# Side-chain requirements of a minibinder against a SHOCT domain protein

The target was a SHOCT domain-containing protein from Acidimicrobiales, possibly a single domain of it. The site lay mainly on its C-terminal helices and tail, facing a 63-residue helical minibinder.

Target sequence: MSQASFQKRMREKKRQEKKEAKRERKEERAAEAEAAAAEPDEPVAPQDEVLAQLAALHKRFDDEQIDFDEFEERKQELMAKLAV

Starting binder: PSEEEMLDELIDTLIPAYYGVLEGIEAVAGKDPEALRELRSTKRTVKTKLLAAIRDYKRVQAQ

Computed backbone of the complex, before any changes:
């Protein structure tokens, strides 16, 4: 098997694996959306306020006031608050 | 890099850019009305790209 033929088969395999993983996650998202709809009273923070907090978080990390682990944890929490 | 990694890097680039535009607006408010209009337009563009990147990041994480 030539090197070019092997590389082509590997690209096809990766494309098919990504396609299957995407379908599986799409089904998981549908189940998660149904569960999320069951909690309608959870407040959504105003987008401008959450974005300002993300910017302040980046500044605190750049100023070395928080370490990388705290920065990443806070970042995920803030992004989860955005209704996007 | 994966789609998730590319979007994470984009978000990490857009957040400081958004903050920098906010600081620029504060610095020119009441001094340079043409610069203020340009920065407000840039703020809107960066905000739109940042929100879209976060939306796409969440969708990829859920996939």

Initially, the binder's first helix lay against target L51, L54, A55, H58, K59 and M79 and formed salt bridges with target K75. Its second helix ran from target Q47, D48 and L51 to Q76, M79 and the tail residues L82 and V84. All structures and binding effects described here are predictions, plausible but never measured. Every mutation was made in the binder, starting from the best design so far.

## The polar edge and the second helix

D8Y with Q63Y was predicted to bind more weakly. On the first helix, binder D8 had formed a salt bridge with target K75, whereas tyrosine rested against K75 and E72 and hydrogen-bonded to the latter, in a shifted pose. Binder position 63, at the chain's end, stayed free. The lost charge pair was a possible, unisolated cause.

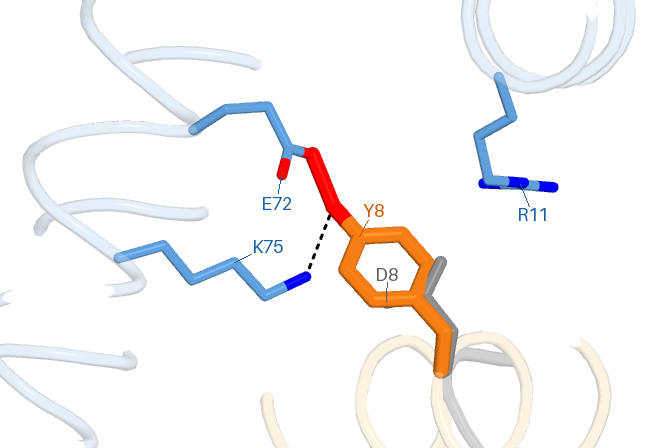
D8Y near target E72 and K75, with the old side chain gray, the new one orange and target residues blue. Only one of the repeated predictions is pictured each time, with dashes for its possible hydrogen bonds; a bond that most other predictions lack is treated as absent in the text.

E3D with L50D was predicted to destabilize the complex severely, and no reliable binding arrangement emerged. Binder E3 had made no lasting target contact, but L50, on the second helix, had touched target L51. A carboxylate against that leucine was the likelier culprit.

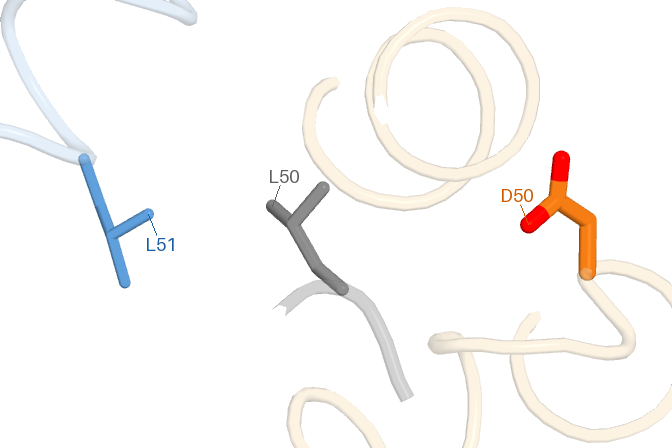
L50D beside target L51, overlaid on the earlier pose.

R55F weakened the modelled interaction. Like the arginine, phenylalanine met target V84 from the second helix, but the pose moved and binder K58 lost that valine. A rigid ring may have fitted the tail less well than a flexible chain.

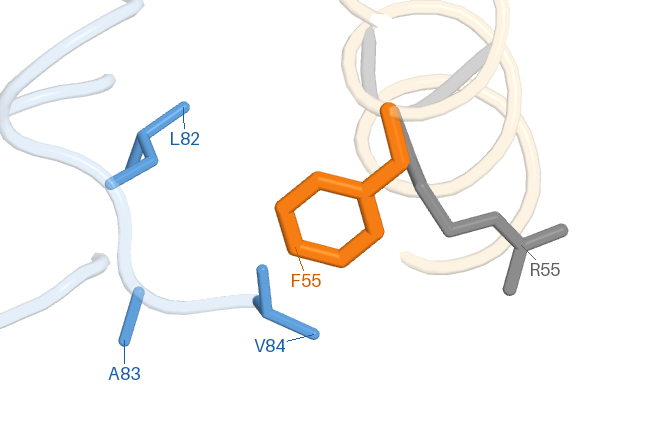
R55F beside target L82, A83 and V84.

The variant combining I15M and L50K was predicted to bind far worse, and its placement was uncertain. Binder I15, on the first helix, had lain against target L54 and H58. Either mutation could have been responsible, although charge at binder position 50 had again accompanied a large loss.

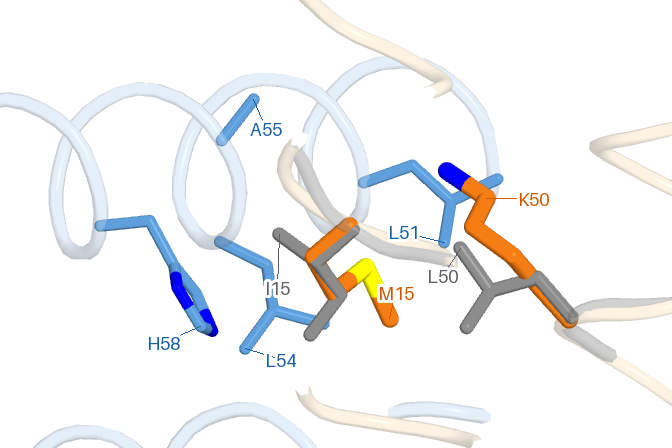
I15M and L50K near target L51, L54, A55 and H58, overlaid on the earlier pose.

With R55L and Q63E, predicted binding was weaker. Leucine kept the contact with target V84, but binder L51 and K58 both lost theirs as the pose shifted. Since binder position 63 remained unengaged, the result suggested that hydrophobicity alone could not replace R55.

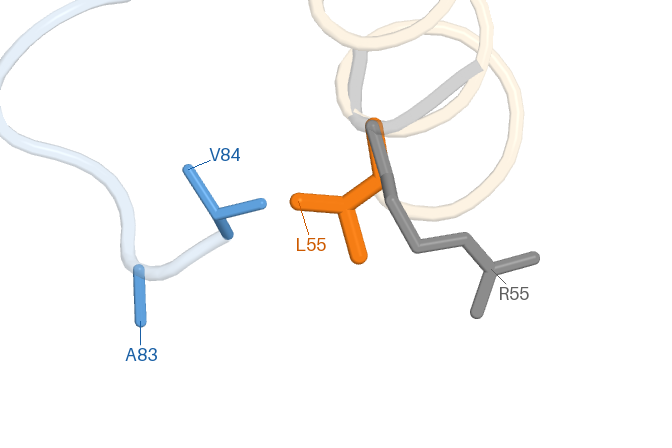
R55L beside target A83 and V84.

## The polar edge and the target's tail

D8N with L10R was predicted to stabilize the complex, and the variant became the best design so far. Asparagine replaced the salt bridge to target K75 with a hydrogen bond, while arginine, at a previously unengaged first-helix position, grazed target E24. In the new pose, binder Y57 and Q61 gained contacts with target Q76 and binder K58 reached target A80, although binder L51 left target L82. Neither mutation could be credited alone.

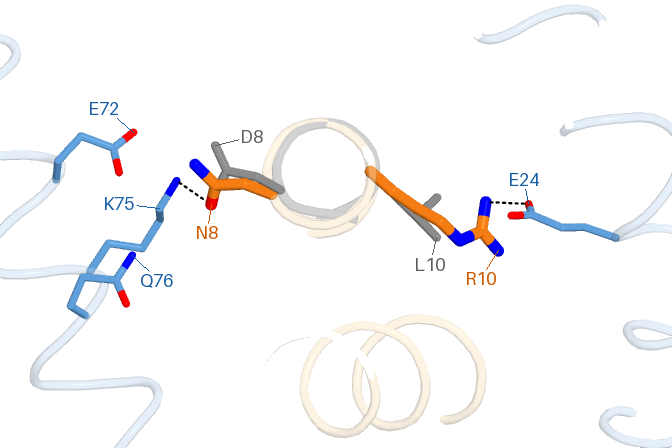
D8N and L10R with target E24, E72, K75 and Q76.

R55M with K58E made the modelled interaction much weaker. Binder K58, late in the second helix, had hydrogen-bonded to the backbone of target M79 and L82. Glutamate, unable to donate such bonds, met target A83 instead, and methionine only brushed target L82. Both positions lost target V84, as did binder L51 and I54.

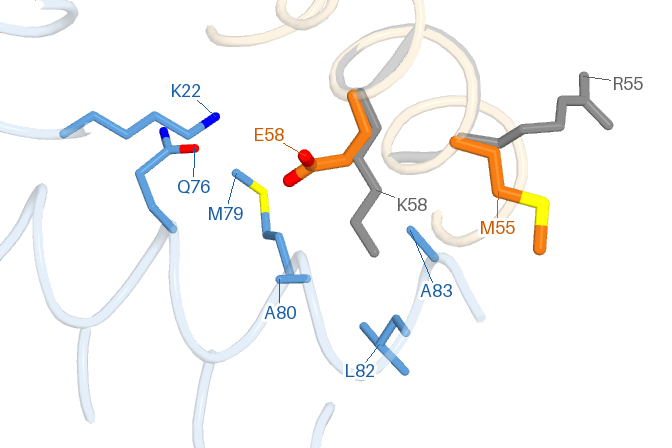
K58E and R55M near target M79, A80, L82 and A83.

K58L alone was also predicted to bind much more weakly. Leucine touched target M79 and A83 but made no backbone hydrogen bonds, and binder L51 and I54 again lost target V84. The lysine's amine probably secured the tail by engaging carbonyls exposed at the end of the target helix.

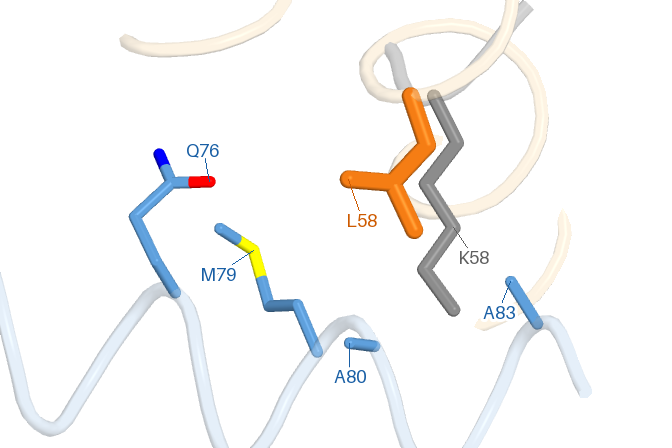
K58L near target M79, A80 and A83.

## The rim around the hydrophobic face

E9D with Y19M left predicted binding essentially unchanged. On the first helix, the shorter acid only skimmed target K13, which the glutamate had rested against. Methionine retained the tyrosine's contact with target A55 but not K59, suggesting that the ring was dispensable.

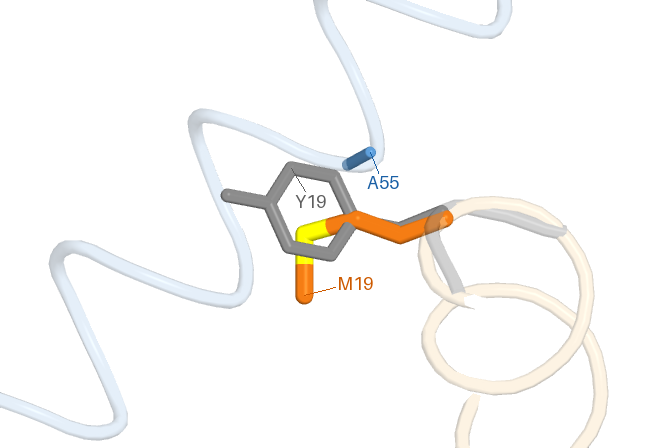
Y19M beside target A55.

Y19G was predicted to bind more tightly and was carried forward. Glycine scarcely reached target A55, but the binder resettled: its L22 met target A52, its L51 regained target L82, and its D12 backbone hydrogen-bonded to target H58. Binder Y57 and K58 gave up their packing with target Q76 and A80, respectively. Removing bulk may have allowed a better seating, enough to offset glycine's usual cost in a helix.

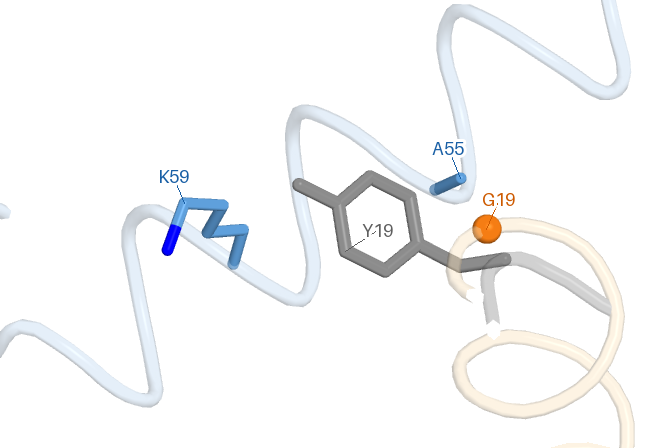
Y19G near target A55 and K59.

Y57K made little difference to the modelled interaction and was not retained. On the second helix, lysine lost the tyrosine's hydrogen bond to target Q76 but still lay against target M79, presumably through its aliphatic stem. Hydrogen bonds from binder N8 and D12 also disappeared, without an evident net penalty.

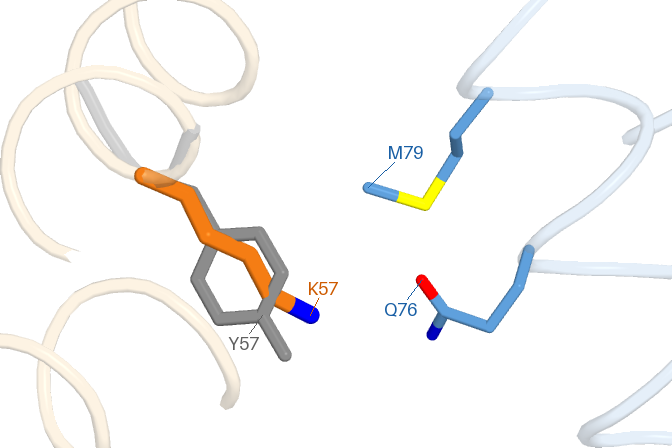
Y57K beside target Q76 and M79.

The reversion N8D was likewise predicted to bind about equally well, so asparagine stayed. Aspartate restored the salt bridge to target K75 but sat near negatively charged target E72. Attraction and repulsion may have roughly cancelled.

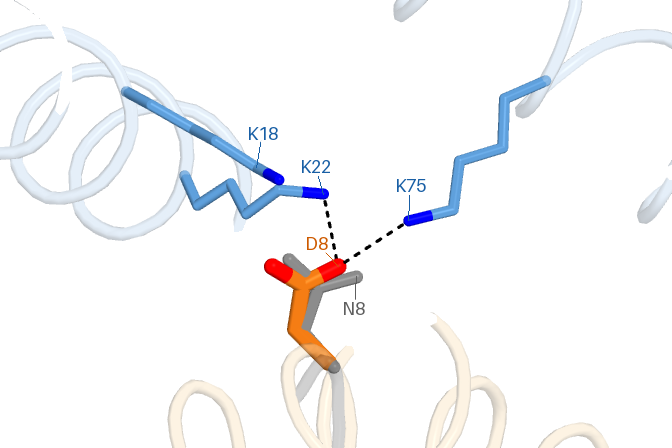
N8D with target K18, K22 and K75.

K58V was predicted to destabilize the complex. Valine touched target A83 in place of the lysine's backbone hydrogen bonds, and binder L51 and I54 lost target V84. This repeated the pattern seen with glutamate and leucine, although the contacts did not explain the smaller penalty.

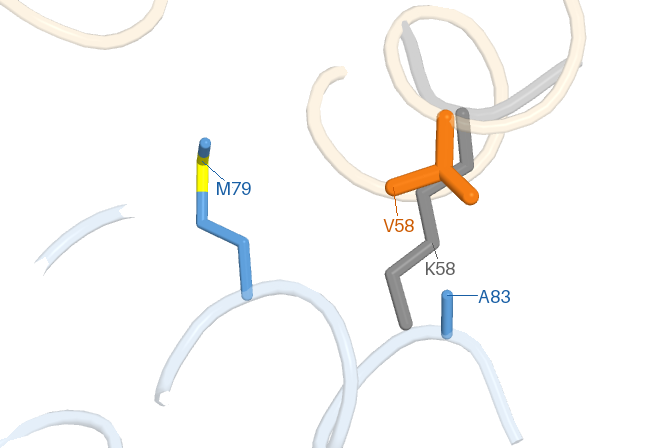
K58V near target M79 and A83.

## The hydrophobic centre

For I11W with L51Y, the modelled interaction became far weaker. On the first helix, tryptophan abandoned the isoleucine's contact with target M79 for L54, H58 and K75. On the second, tyrosine kept target Q47, L51 and V84 but lost L82. The pose shifted, and binder N8 and D12 both lost their polar links to target K75, consistent with crowding.

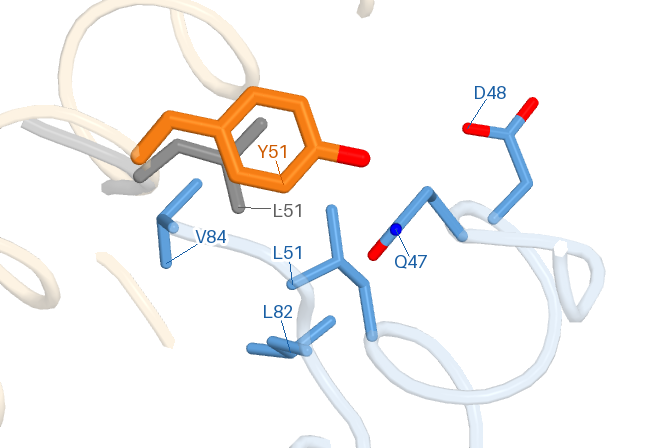
L51Y, from the double variant, among target Q47, D48, L51, L82 and V84.

L51Y by itself was predicted to bind worse, though less drastically. Tyrosine touched target L51, L82 and V84 but lost Q47, and binder D12 bonded to target H58 through its side chain instead of its backbone. Leucine apparently fitted better, and the comparison implicated I11W in the pair's larger loss.

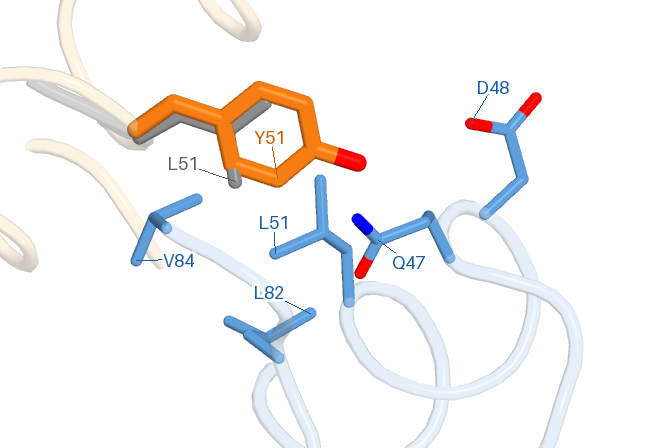
L51Y alone among target Q47, D48, L51, L82 and V84.

I11P was predicted to destabilize the complex greatly. Proline made no lasting target contact where isoleucine had met target M79, and binder N8, D12 and I15 lost interactions with target K75, H58 and A55, respectively. Lacking a backbone amide hydrogen, it probably distorted the first helix.

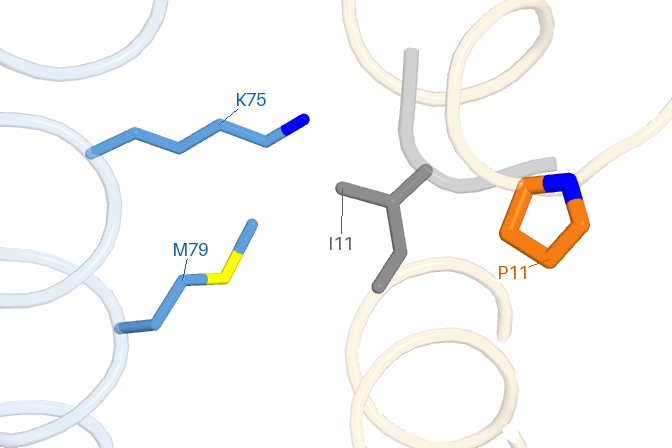
I11P near target K75 and M79.

I15L strengthened the modelled interaction and was kept. Leucine touched target L54, A55 and H58, just as isoleucine had, while binder D12, Y57 and K58 gained packing with target F71, Q76 and M79, respectively. Moving the branch away from the backbone may have improved both the fit and the helix's stability.

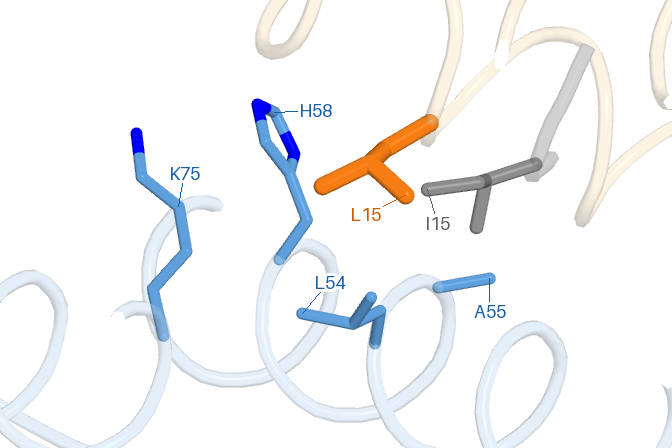
I15L with target L54, A55, H58 and K75.

## What the target wants from a binder

The best design overall carried D8N, L10R, I15L and Y19G. It was predicted to bind far more tightly than the starting binder, with a confidently modelled interface.

Final binder: PSEEEMLNERIDTLLPAYGGVLEGIEAVAGKDPEALRELRSTKRTVKTKLLAAIRDYKRVQAQ

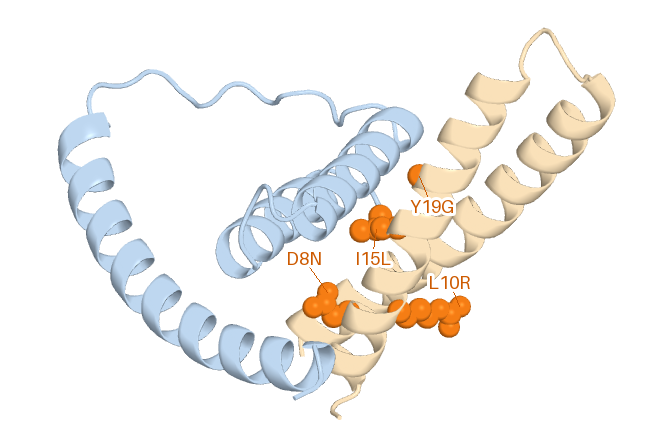
The final complex, with the target pale blue, the binder pale orange and side chains differing from the start as orange spheres.

The predictions favored medium-sized aliphatic side chains over the target's hydrophobic face: binder I11 against target M79, binder L15 against target L54, A55 and H58, and binder L50 and L51 against target L51. Binder I54, never mutated, covered target M79, L82 and V84. At the tail, the models preferred lysine at binder position 58, bonding to the target backbone, and arginine at 55, beside target V84.

The rim was more permissive in the predictions. Binder position 8 accepted asparagine or aspartate opposite target K75, which also paired with binder D12, and position 57 accepted tyrosine or lysine. Position 19 did best with glycine.

The predictions argued against large aromatics at binder positions 11, 51 and 55, proline at 11, and replacing K58. Charge at binder position 50 also appeared best avoided, although it was only examined alongside other mutations.